# Shaping a minibinder against a MIP18 family-like domain

A methionine on a helix near the end of the target chain lies among the binder's phenylalanines, next to a loop that mixes prolines, a tyrosine and a glutamate. The target is a MIP18 family-like domain-containing protein, and its partner is a 75-residue minibinder.

Target sequence: MVSETAVYEVLKGCYDPEIPINVVDLGLVYGVAVDGDAVIIDLTLTSVGCPLAGEVVAQVREAAKSLEGVSEATVNLVWSPPWMPNMASEEGKQMLSMMGVPI

Starting binder: PSELDAAARRLGFSPREIRILRRSFKHVSGRFYRRFLELAAGFSDDDLRRLIRLFARGDKRGGYDLFFRLALAYQ

Predicted starting complex, target first:
Amino acid sequence: MVSETAVYEVLKGCYDPEIPINVVDLGLVYGVAVDGDAVIIDLTLTSVGCPLAGEVVAQVREAAKSLEGVSEATVNLVWSPPWMPNMASEEGKQMLSMMGVPI
Amino acid sequence: PSELDAAARRLGFSPREIRILRRSFKHVSGRFYRRFLELAAGFSDDDLRRLIRLFARGDKRGGYDLFFRLALAYQ
């Protein structure tokens, strides 16, 4: 059976193209639910008008589908609450700080 | 021509490898790229070669993983 932990781990391979930190450490994954062999991911982006949103969604969907036991992955793009840098993980905040992003 | 291109040429990477390297940073924001270069300027030639090799193969995940690990180690 696929676990939420395994989903989060594979999503660490998915990167924001403008701020190339993985979506998990950036705090862009608002939730993961596993329902049998289906995975549902609530994902946000750093800005509403991102022209590369479709590429990020596709990366996340395909990464989740790559896990053994997953037959279906749904990515819900959500905008509330709006992303802020303080939502990043402790590791993500360290990366953002090194890159000059105020927390 | 970026500082990263110049470093790659100095370290012996081929024109094809440099083209892939450029493509790896095509969509990165200017702010992030400038800071990346500032931090990478402090890396040894050996570490910089390892880093560039990953990006020049199109392995962006490996490249950024190594970059952040090196940046922490060098601070």

That methionine is target M99, and binder F32, F67 and F68 all rest against it. Binder V28, F32 and Y64 meet target P20, while the binder loop at S29 pairs its backbone with target E18.

Every structure and binding outcome here is a prediction, with no experimental measurement behind it. Each trial mutates the parent sequence, meaning the best design so far, and is judged against it. Mutated positions always belong to the binder.

## The binder loop and helix 3

Trial 1 changes S to R at position 29, and the variant is predicted to roughly match the parent sequence in binding. Serine hydrogen-bonds to the backbone of target E18 through both its backbone and its side chain. Arginine keeps the backbone pairing, lies against target E18 and I19, forms a salt bridge with E18 and hydrogen-bonds to target T46. The cost of ordering a long, flexible side chain may cancel these gains, and serine stays.

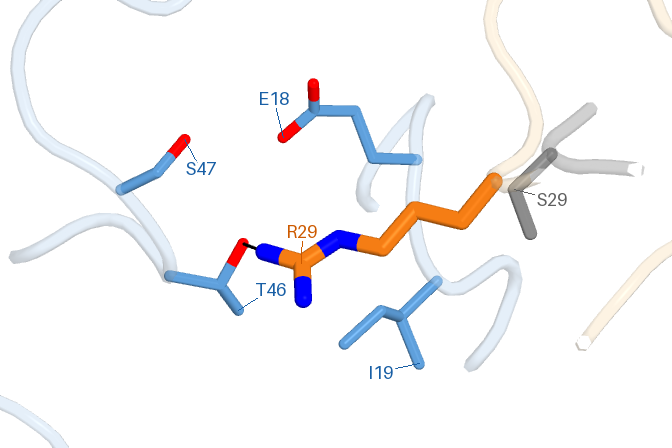
S to R at position 29, with the old side chain gray, the new one orange, and target E18, I19, T46 and S47 blue. Here and below, any dashes link polar atoms that lie close in one sampled model; the description keeps to bonds found in a majority of the models.

Trial 2 combines F to R at position 32 with L to I at position 39, and predicted affinity falls. In helix 3, R32 retains the phenylalanine's contacts with target P20 and M99 and adds a hydrogen bond to the M99 backbone. I39 settles against target M98, which leucine only grazes. However, binder S29 loses its backbone pairing with target E18, D65 its bond to target Y15, and F67 its contact with target M99. Neither mutation can be blamed alone, and both are dropped.

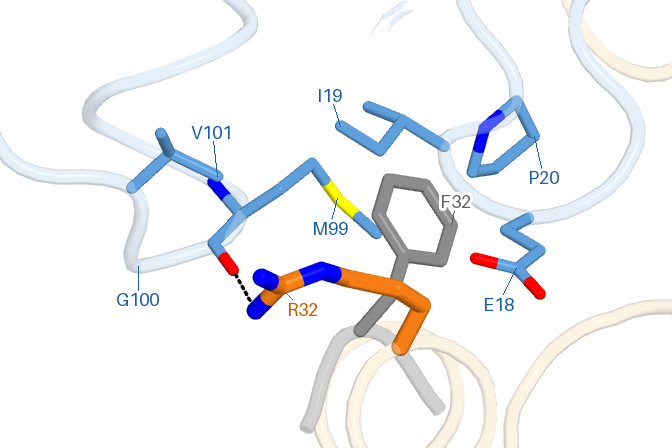
F to R at position 32, with target residues including P20, M99 and V101.

In trial 3, our model estimates that F to K at position 36 diminishes binding. The phenylalanine only brushes target M99, whereas lysine contacts target P20 and M99 and hydrogen-bonds to the backbones of target P17 and E18. The binder shifts, gaining a salt bridge from K26 to target E55 and a backbone hydrogen bond from V28 to target E18. Its loop also gives up the original contacts with target L52 and P20 and the S29 backbone pairing, apparently a poor exchange. F36 stays.

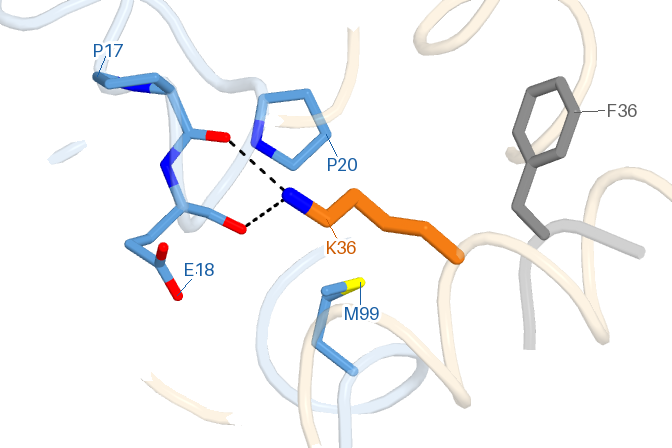
F to K at position 36, with target P17, E18, P20 and M99.

Trial 4 makes R to I at position 31, and predicted binding trails far behind that of the parent sequence. This helix 3 arginine has only marginal contact with target V101, yet the isoleucine variant cannot be placed reliably on the target. The contacts do not explain the loss, and R31 is retained.

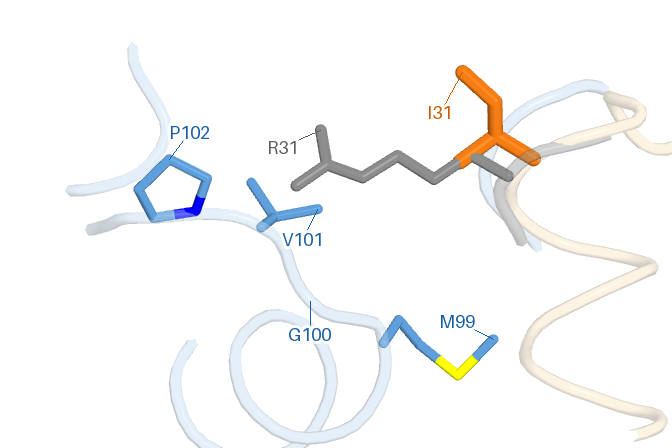
R to I at position 31, with target M99, G100, V101 and P102.

The binder in trial 5 carries L to S at position 39 and is expected to underperform the parent sequence by a wide margin. Leucine skims target M98 and M99, and serine makes no lasting contact. Since so little direct contact disappears, leucine may matter chiefly by supporting helix 3 or the binder's hydrophobic core. It stays.

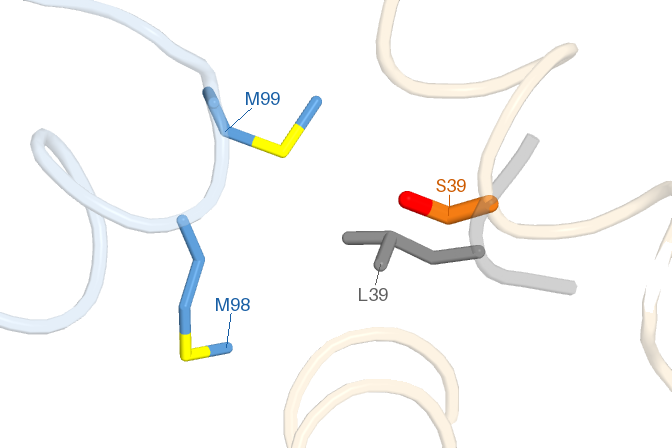
L to S at position 39, with target M98 and M99.

With S to Y at position 29 and A to W at position 71 in trial 6, computed affinity drops steeply. In the parent sequence, S29 bonds to target E18 and A71, in helix 5, just reaches target M98. The variant has no dependable binding geometry. Either bulky ring could crowd the interface, but the trial cannot separate them, and both are discarded.

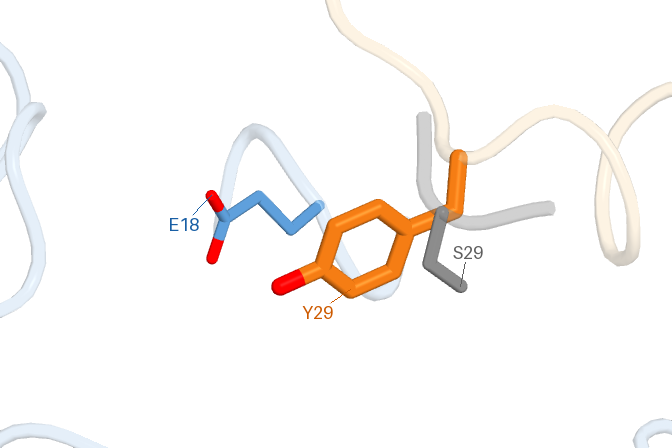
S to Y at position 29, with target E18.

For trial 7, our model estimates that S to D at position 29 boosts binding. Aspartate preserves the backbone pairing with target E18 but loses serine's side-chain hydrogen bond. The contacts do not explain the gain, especially beside another acidic residue, though aspartate may favor a suitable loop shape. D29 enters the parent sequence.

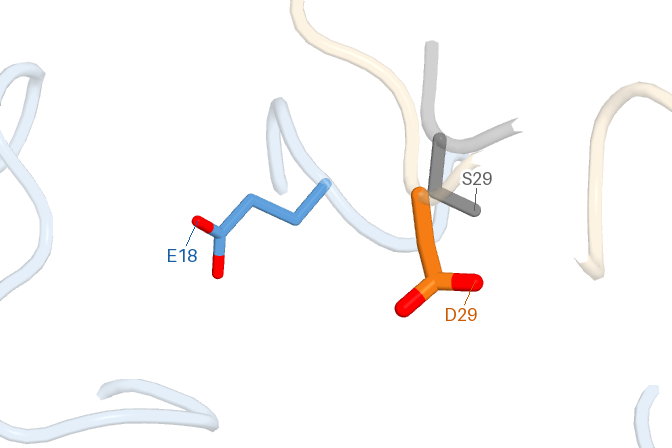
S to D at position 29, with target E18.

Trial 8 pairs K to P at position 26 with L to R at position 48, and modelled binding surpasses that of the parent sequence. Proline rests on target P17, where lysine has no stable contact, and may also stiffen the loop. Position 48, in helix 4, has no persistent target contact in either form.

Elsewhere, binder F32 gains target V101, K60 meets target Y15, and R61 forms a salt bridge with target E9. Binder R61 leaves target G13, and D65 loses its bond to target Y15. The credit belongs to the pair, and both mutations are carried forward.

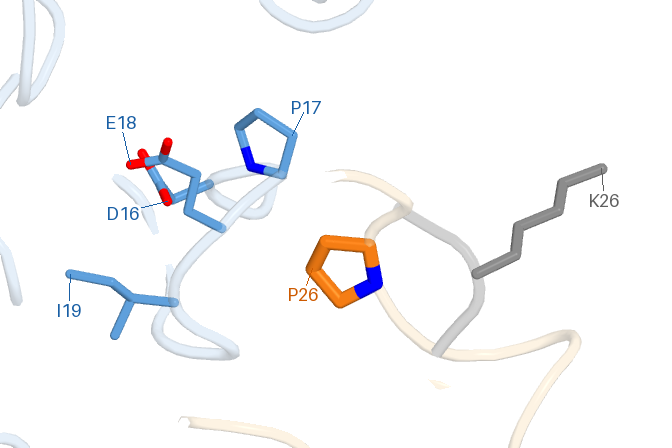
K to P at position 26, with the old binder laid onto the new pose beside target D16, P17, E18 and I19.

## The aromatic residues of helices 3 and 5

Trial 9 introduces Y to A at position 64, and this binder is predicted to perform far below the parent sequence. From helix 5, the tyrosine spans target Y15 and P20, while alanine reaches only Y15. A new contact between binder L39 and target M98 does not compensate. The broad ring probably fills space along the target loop that a methyl group cannot, so Y64 stays.

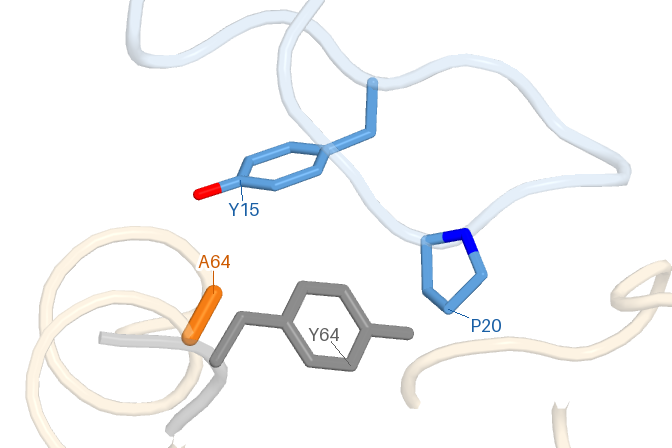
Y to A at position 64, with target Y15 and P20.

With F to A at position 32 and Q to S at position 75 in trial 10, predicted affinity declines. F32 now lies against target E18, I19, M99 and V101, whereas alanine hardly reaches the surface. The terminal Q75 has only a faint contact with target M98 to lose, and binder K60 also leaves target Y15. The missing ring is the likelier cause, although it is not tested alone. Neither mutation is kept.

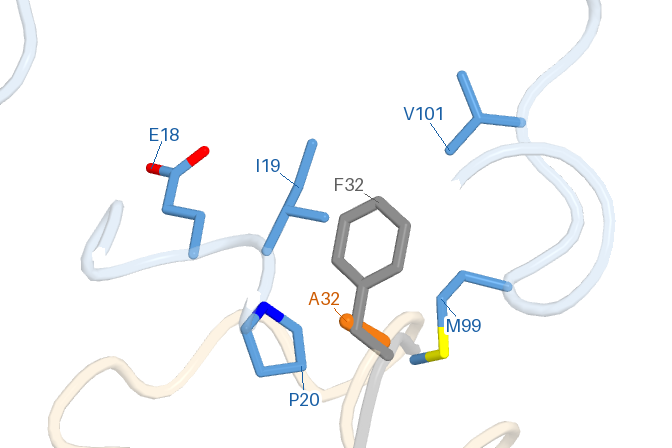
F to A at position 32, with target E18, I19, P20, M99 and V101.

## Along helix 5

In trial 11, our model estimates that R to A at position 61 weakens binding. Arginine forms the salt bridge with target E9 and lies alongside target K12. Alanine instead touches target G13 and bonds through its backbone to target Y15, while binder A71 gains target M98. These contacts seem unable to replace the charge pair, and R61 remains.

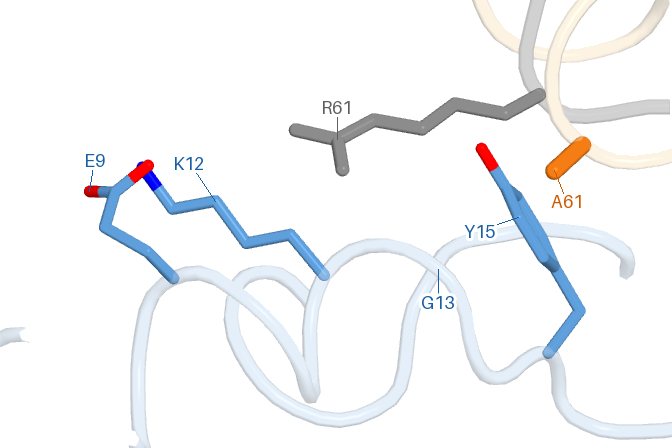
R to A at position 61, with target E9, K12, G13 and Y15.

Trial 12 joins K to Y at position 60 with F to P at position 68, and computed binding lags far behind that of the parent sequence. Beforehand, K60 contacts target Y15 and F68 nestles among target I21, M95, M98 and M99. Afterward, no trustworthy arrangement of the complex emerges. Proline lacks the backbone NH that a helix uses for hydrogen bonding and may distort helix 5, but the tyrosine could contribute too. Both are dropped.

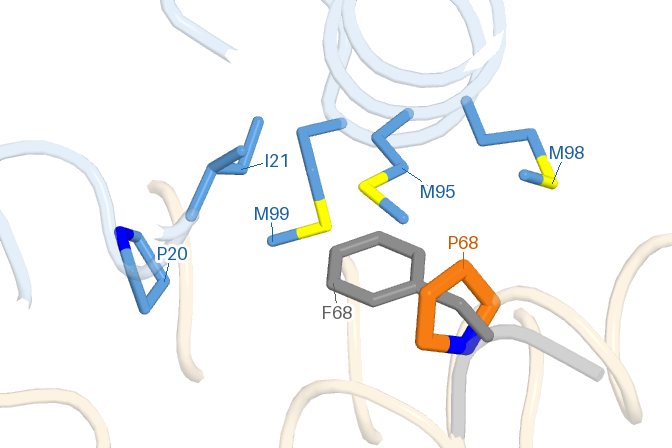
F to P at position 68, with target P20, I21, M95, M98 and M99.

The trial 13 binder, carrying K to E at position 60, is expected to fall well short of the parent sequence in binding. Lysine leans on target Y15, while glutamate finds no consistent partner. Binder R61 also loses target E9 and K12, although Q75 gains target M98. Reversing the charge may unsettle this end of the helix and its neighboring salt bridge. K60 is retained.

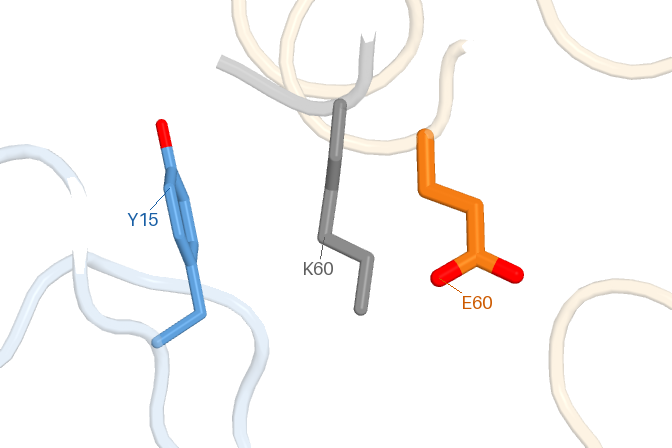
K to E at position 60, with target Y15.

With F to V at position 68 in trial 14, modelled affinity falls sharply. Valine keeps target M95 and picks up target E91, but loses the ring's contacts with target I21, M98 and M99. Binder Q75 gains target M98 as K60 leaves target Y15. Flexible methionines mold well around aromatic rings, and valine is probably too short for this patch, besides being less suited to a helix. F68 stays.

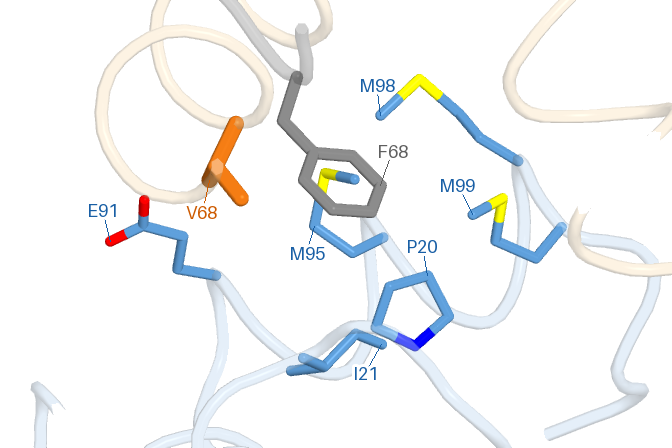
F to V at position 68, with target residues including I21, E91, M95, M98 and M99.

For trial 15, our model estimates that R to Y at position 61 greatly reduces binding. Tyrosine trades arginine's contacts with target E9 and K12 for target Y15, which binder K60 no longer touches, and binder A71 gains target M98. Both alanine and tyrosine remove the salt bridge, suggesting that the charge matters, and the ring may do further harm by displacing K60. Arginine is kept.

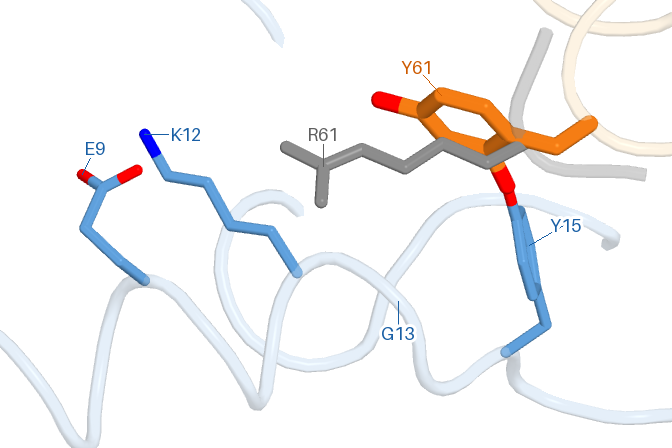
R to Y at position 61, with target E9, K12, G13 and Y15.

## The binder loop beside target P20

Trial 16 makes F to M at position 25, and predicted binding exceeds that of the parent sequence. Phenylalanine sits against target P20, whereas methionine has no sustained contact with the target. The contacts do not account for the improvement, though a more flexible side chain might let the loop settle better. M25 is kept.

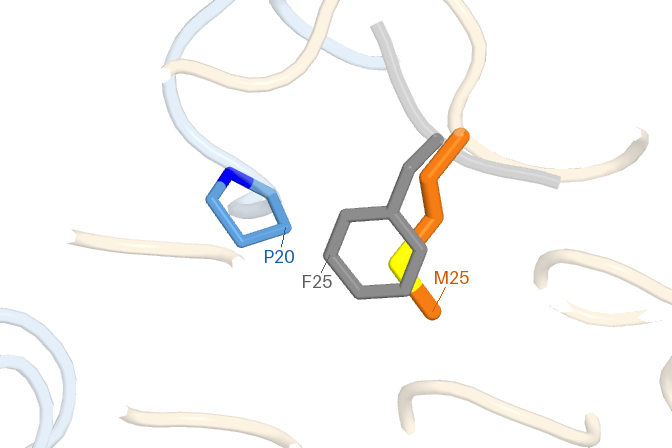
F to M at position 25, with target P20.

## The interface as a whole

The best design comes from trial 16 and is predicted to bind far better than the starting binder, with a confidently modelled interface. It carries F to M at position 25, K to P at position 26, S to D at position 29 and L to R at position 48.

Final binder: PSELDAAARRLGFSPREIRILRRSMPHVDGRFYRRFLELAAGFSDDDRRRLIRLFARGDKRGGYDLFFRLALAYQ

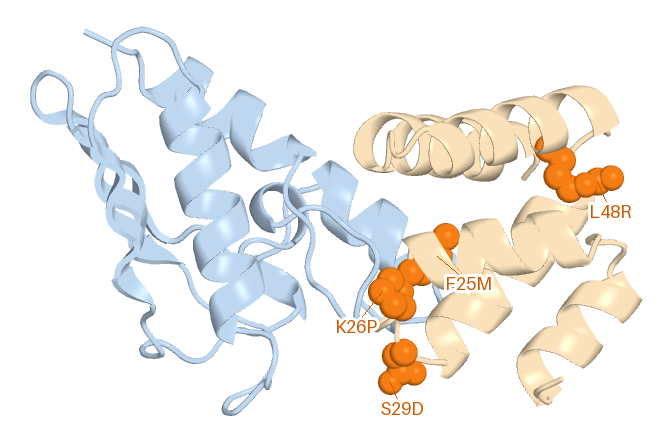
The whole final complex, with the target pale blue, the binder pale orange and side chains that differ from the start as orange spheres.

The predictions favor a binder with an aromatic center. F68 covers target I21, M95 and M99, Y64 spans target Y15 and P20, and F32 meets target I19, P20, M99 and V101, although the evidence for F32 comes only from paired mutations. Binder R35, F67 and L72 add contacts along the methionine-rich helix but are untested.

At the edge, the predictions favor long, positive side chains, with K60 against target Y15 and R61 paired with target E9. They also favor a loop that bonds backbone to backbone, V28 with target P17 and D29 with target E18. Aspartate fares best of the residues tried at position 29, methionine is preferred to phenylalanine at 25, and P26 is favored together with R48.

The changes to avoid, by these predictions, are shrinking the central rings, removing the positive charge at 60 or 61, placing lysine at 36 and, probably, putting proline within helix 5. Binder R31 and L39 are also worth preserving, even though they make little direct contact with the target.